The target is a GNAT family N-acetyltransferase from Halobacteria.

Target sequence: MTGGAGRRIEVREAAGNDALDVRRVLDGALLEVPEELDERIRAGEVLVSTDDGAVTGALVLDGSRVEAVAVRPRRRGNGIGSELVAAAAERVDGPLAADFRPDVRPFYESLGFEVEEAENDGNGGTEGVDHLRGRLHQGLD

Starting nanobody (VHH), numbered sequentially along the chain: QVQLVESGGGLVQAGGSLRLSCAASGSIANAFRVGWYRQAPGKQRELVAAIFRNGKTYYADSVKGRFTLSRDNAKNTVYLQMNSLKPEDTAVYYCNVIIGNSYWGQGTQVTVSS

In silico complex, binder last:
Amino acid sequence: MTGGAGRRIEVREAAGNDALDVRRVLDGALLEVPEELDERIRAGEVLVSTDDGAVTGALVLDGSRVEAVAVRPRRRGNGIGSELVAAAAERVDGPLAADFRPDVRPFYESLGFEVEEAENDGNGGTEGVDHLRGRLHQGLD
Amino acid sequence: QVQLVESGGGLVQAGGSLRLSCAASGSIANAFRVGWYRQAPGKQRELVAAIFRNGKTYYADSVKGRFTLSRDNAKNTVYLQMNSLKPEDTAVYYCNVIIGNSYWGQGTQVTVSS
């Protein structure tokens, strides 16, 4: 079922009663769940996507950095990740940033992030640690 | 509330071309992203091409060099020029616009025959 007229994905700030579902979404994507998730939610740093009240995805902001973004596997392909990123972009002045492993680069590029070359001295001198940094420019003006 | 209407789909021989159009009922000039998804039978819908507000483009690896996304803000229309079509491009193509909310068209069928 693709984008049916009777169903709509909504993005909003997470509320306290979303905490369990946010944990489930992040954990299901093999992402670390912040220890102080309840505080992050109260601070307005967590966004959720919902379909008829059911949480379908989550995004965690740390300032202008997207710390985590995840969509339930069966809901992928419906633009939910992009809607979460678009909402995050509206809450941040300037570019969004993200750090991620190279194997998920195509996912972040599909969300609009432009990959910057990581500092070689910071990454190239440390075996077993592989990070890319991406930026999403807001398109202001 | 933005309504999107796709057109330009149809049957075409492999190696051929089609141009898909997506007419929006309102301005899309400030959309965060405009683009096209496709869904082949039995497969998950995938993002094919997108233009972001900042002008950056995205193309799936399977279509790079063959498809070109463009937009005409004066006509509130998004285009997907599809060249060198292959049978694996057969799918329903959906226009998608993110501007505050995400809006979807009903889809247009593209069928590529040998």

All structures and binding outcomes described here are computed predictions rather than measurements.

The substitution N101→S, in the binder's CDR3, has a favorable predicted effect on binding. Neither the asparagine nor the smaller serine keeps a steady contact with the target. The new interaction appears elsewhere, where binder R53 in CDR2 forms a salt bridge with E90 on a target helix. The shorter side chain may let the nanobody settle in a way that brings these charges together, although the link is an inference. The variant becomes the reference, and S101 is carried forward.

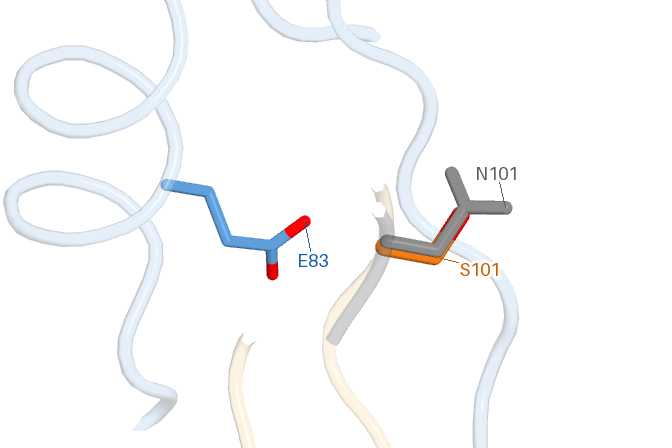
N101→S is shown near target E83, with the old side chain in gray, the new one in orange and the target's residues in blue. Here and below, any dashes link polar atoms that lie close in one sampled model; the text goes by what most predictions agree on, which may be fewer bonds.

With R33→Y, in CDR1, predicted engagement with the target falls sharply. In the reference, R33 forms a hydrogen bond with S82 on a target helix, whereas the tyrosine variant has no reliably placed complex. Arginine is long but can bend around its neighbors, while tyrosine holds a broad, rigid ring close to the backbone. The ring may fit poorly here, and the result does not establish that the lost hydrogen bond is responsible. The reference is unchanged.

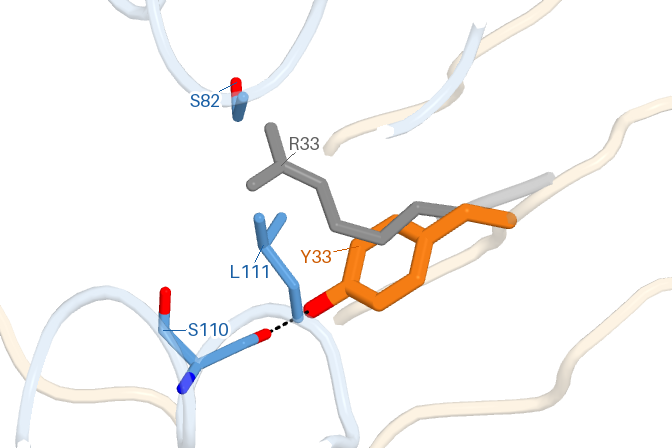
R33→Y is shown with target residues S82, S110 and L111.

G55→S, in CDR2, has essentially no effect on predicted binding. The glycine only grazes L140, in a loop at the target's C-terminal end, and the serine makes no lasting contact. The position appears to lie at the edge of the interface, where an added hydroxyl finds no partner and the loss of a marginal contact costs little. G55 is retained.

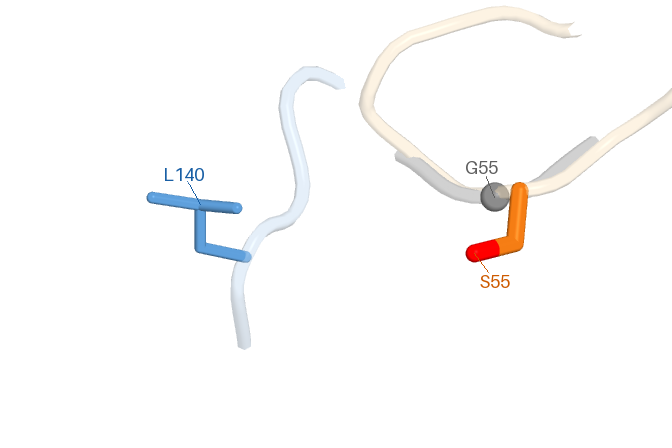
G55→S is shown beside target L140.

For the binder in complex with the target, F32→L in CDR1 causes a large reduction in predicted affinity. The reference phenylalanine rests against target A86, in a helix, and L136, in a strand. With leucine, the complex cannot be modelled with confidence. Leucine is also hydrophobic, but it is smaller and lacks a flat aromatic face, so it probably cannot cover this nonpolar patch in the same way. The substitution is not kept.

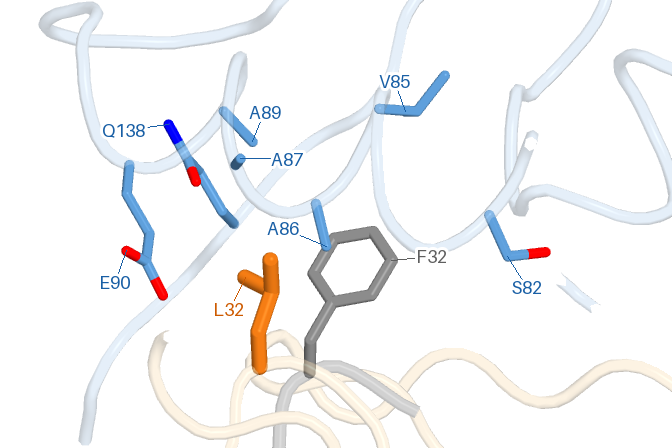
F32→L is shown with target residues S82, V85, A86, A87, A89, E90 and Q138.

The predicted effect of G55→Q is about neutral for binding. Like serine, the longer glutamine gives up the glancing contact with target L140 and forms no steady replacement. In CDR3, binder I98 also loses its contact with target E83, without an evident penalty. Similar results from a short and a long polar side chain suggest that position 55 tolerates both but gains from neither. The reference stays as it is.

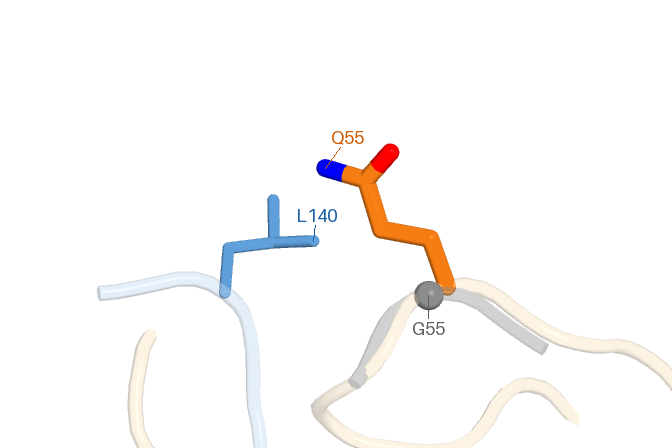
G55→Q is shown beside target L140.

The S101→F variant's engagement with the target likely remains steady. Serine at this CDR3 position has no persistent contact, and phenylalanine only brushes target I9. An aromatic ring generally helps when it is buried against a complementary surface, and this slight touch seems to offer too little burial. There is evidently room for a large residue in the model, but no clear advantage, so S101 remains.

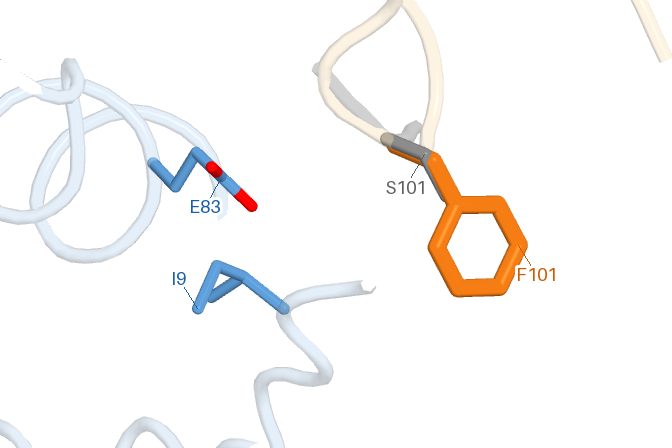
S101→F is shown with target residues I9 and E83.

S102→K, at the next position in CDR3, is predicted to be strongly unfavorable. In the reference, S102 lies against the target's helical residue E83. A lysine might be expected to pair with that glutamate, yet the variant yields no dependable binding geometry. One interpretation is that the loop passes too close to the target to accommodate a long side chain, whatever its charge. The lysine is not adopted.

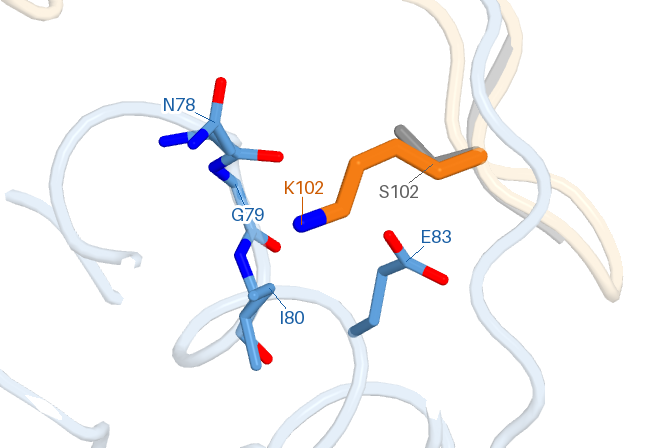
S102→K is shown with the variant laid onto the earlier design's pose, alongside target residues N78, G79, I80 and E83.

At the same position, S102→G produces a large increase in predicted affinity. Where the serine simply rests against target E83, the glycine forms a hydrogen bond to it through the binder's backbone. Framework residue Y37 of the binder also gains a contact with G77 in a target loop. Removing the side chain plausibly lets CDR3 approach more closely or adopt a better conformation for this bond, which is consistent with the poor result for lysine. The variant becomes the reference, now carrying N101→S + S102→G.

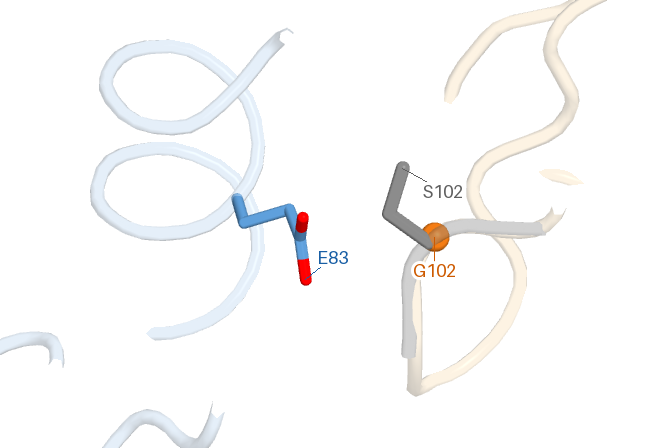
S102→G is shown beside target E83.

The substitution F32→I has a strongly unfavorable predicted effect on binding. In the current reference, the CDR1 phenylalanine covers target V85 as well as A86 and L136. The isoleucine variant, like the leucine variant before it, has no well-defined position on the target. Isoleucine branches next to the backbone and has less reach than the ring. Both results suggest that hydrophobicity alone is insufficient at this patch, and F32 is kept.

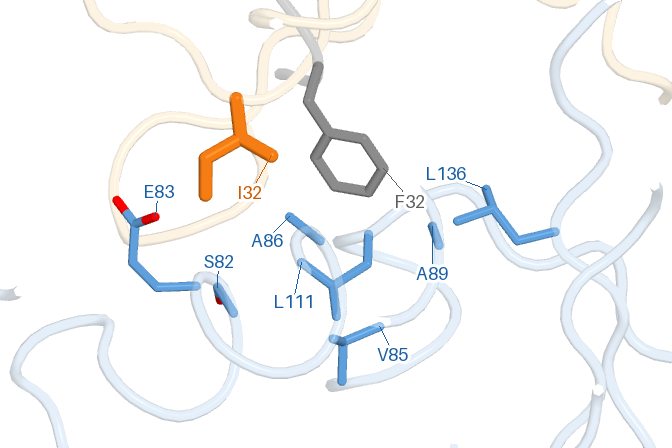
F32→I is shown with target residues S82, E83, V85, A86, A89, L111 and L136.

With F52→Y, in CDR2, predicted engagement drops steeply. F52 sits against target L111 and G112, where a helix gives way to a loop, and the tyrosine variant produces no trustworthy model of the complex. The only chemical difference is a hydroxyl at the tip of the ring. Its extra length or polarity may be hard to accommodate on this surface, though no contacts are available to confirm that. The reference is unchanged.

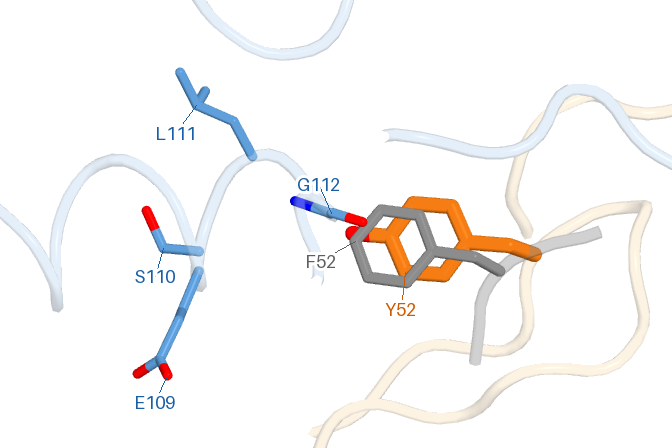
F52→Y is shown with target residues E109, S110, L111 and G112.

R33→G is predicted to be highly unfavorable for binding. It removes the CDR1 side chain that hydrogen-bonds to target S82, and the placement of the nanobody becomes uncertain. Crowding by a side chain cannot explain this result. Glycine does give the backbone more freedom, which could unsettle the neighboring F32 or leave a small cavity, but these remain conjectures. The substitution is not carried forward.

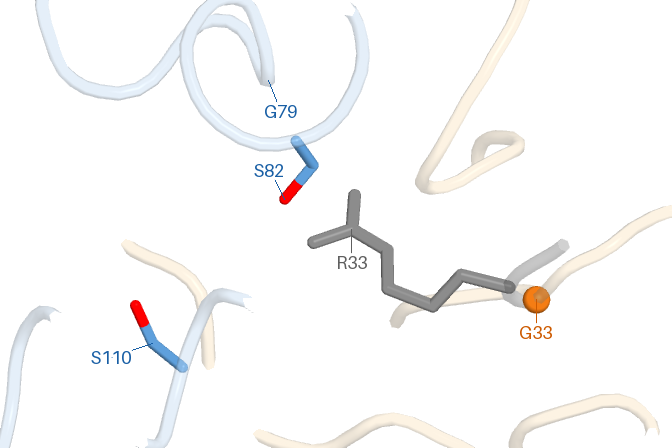
R33→G is shown with the variant laid onto the earlier design's pose, alongside target residues G79, S82 and S110.

For the modelled complex, R33→S is an affinity-enhancing change. The hydrogen bond to target S82 disappears, and the serine makes no steady contact of its own, while binder Y37 gains a contact with G79 in the target loop. The arginine's hydrogen bond is therefore dispensable in the model. A reading that fits all the substitutions at this position is that a small side chain permits a closer approach, avoiding both the bulk of tyrosine and the flexibility of glycine. The variant becomes the reference, and S33 joins S101 and G102.

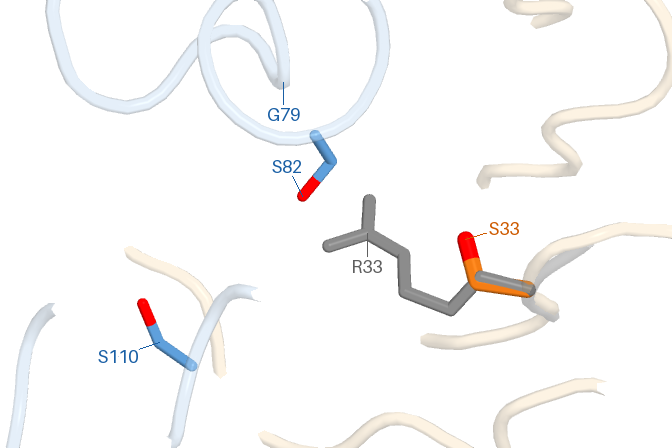
R33→S is shown with target residues G79, S82 and S110.

F52→Y, now made in the reference containing S33, has an unfavorable predicted effect, though a milder one than before. This time the complex is defined well enough to inspect. The tyrosine keeps the phenylalanine's contacts with target L111 and G112 and adds a hydrogen bond to the backbone of target S110. The contacts alone do not explain the decline. The new bond may fail to repay the cost of removing water from the hydroxyl, or it may require a less comfortable ring position. F52 is retained.

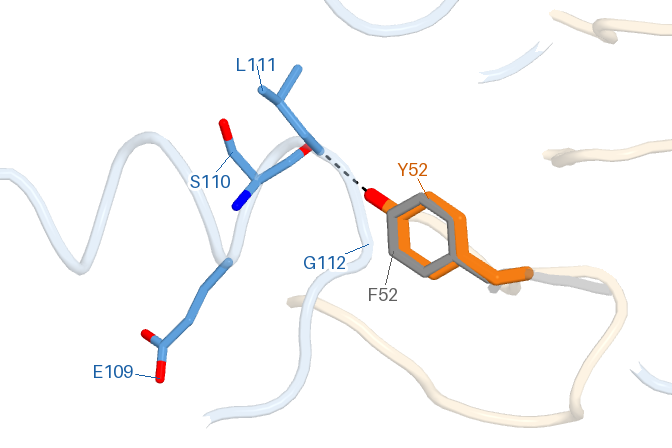
F52→Y is shown in the S33 background with target residues E109, S110, L111 and G112.

The F32→H variant's engagement with the target is predicted to weaken greatly. The phenylalanine's contacts with target V85, A86 and L136 give way to a complex with no reliable arrangement. Histidine preserves a flat aromatic ring, but that ring is smaller and its polar nitrogens are poorly matched to valine, alanine and leucine. Together with the aliphatic substitutions, this suggests that the patch calls for size, flatness and nonpolar character in combination. The reference keeps F32.

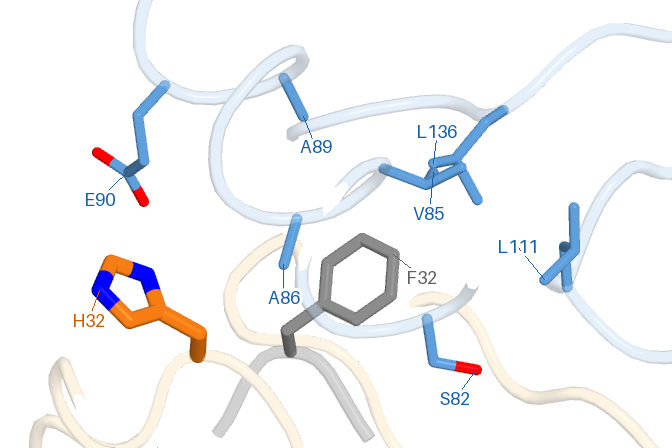
F32→H is shown with target residues S82, V85, A86, A89, E90, L111 and L136.

F52→I leaves predicted binding about the same. Isoleucine maintains the contacts with target L111 and G112, and binder K56 gains a contact with G112. Against this, binder Y37 loses its contact with target G77, binder Q44 its hydrogen bond to the backbone of target P73, and binder N54 its close fit against target H137. These changes appear to balance. Unlike position 32, position 52 accepts an aliphatic residue, suggesting that nonpolar character matters more here than aromaticity. With no clear gain, the substitution is not adopted.

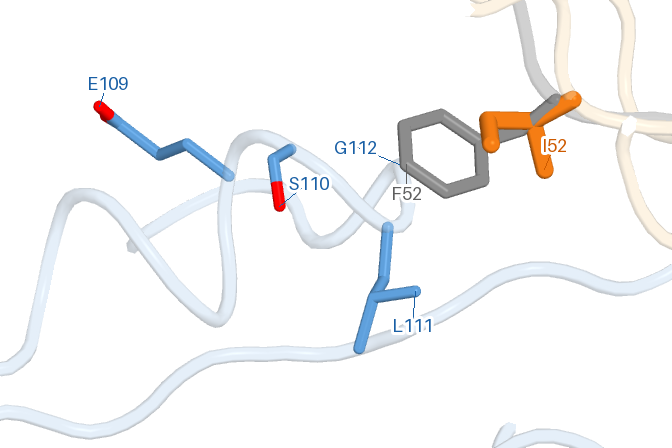
F52→I is shown with target residues E109, S110, L111 and G112.

The best design overall is R33→S + N101→S + S102→G. Its predicted binding is far better than that of the starting nanobody, and its interface is modelled with confidence.

Final sequence: QVQLVESGGGLVQAGGSLRLSCAASGSIANAFSVGWYRQAPGKQRELVAAIFRNGKTYYADSVKGRFTLSRDNAKNTVYLQMNSLKPEDTAVYYCNVIIGSGYWGQGTQVTVSS

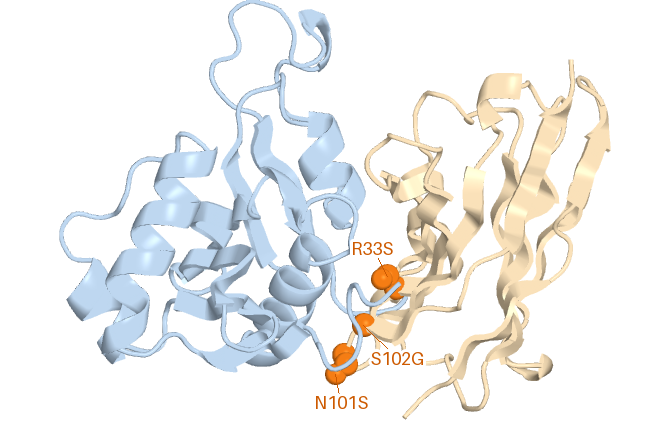
The whole final complex is shown with the target in pale blue, the binder in pale orange and the side chains that differ from the start as orange spheres.

Against this target, the predictions favor nonpolar contacts at binder positions 32 and 52: phenylalanine at 32, over target V85, A86 and L136, and phenylalanine or isoleucine at 52, against target L111 and G112. Around them, binder R53 and K56 form salt bridges with target E90 and E114, binder N54 hydrogen-bonds to the backbone of target H137, and binder Y58 and L47 meet the helix bearing target S110. Framework residues Y37, Q44, R45 and W104 line the target loop from R76 to G79, while binder I98 lies against target S82 and E83. These surrounding residues are not varied, so their individual contributions are unknown.

Elsewhere, the predictions favor small residues that appear to let neighboring groups reach the target: glycine at binder position 102 for a backbone hydrogen bond to target E83, serine at 33, and serine over asparagine at 101. Added bulk at 55 or 101 brings no clear benefit. They argue against leucine, isoleucine or histidine at 32, tyrosine or glycine at 33, tyrosine at 52, and lysine at 102, even with an acidic target residue beside it.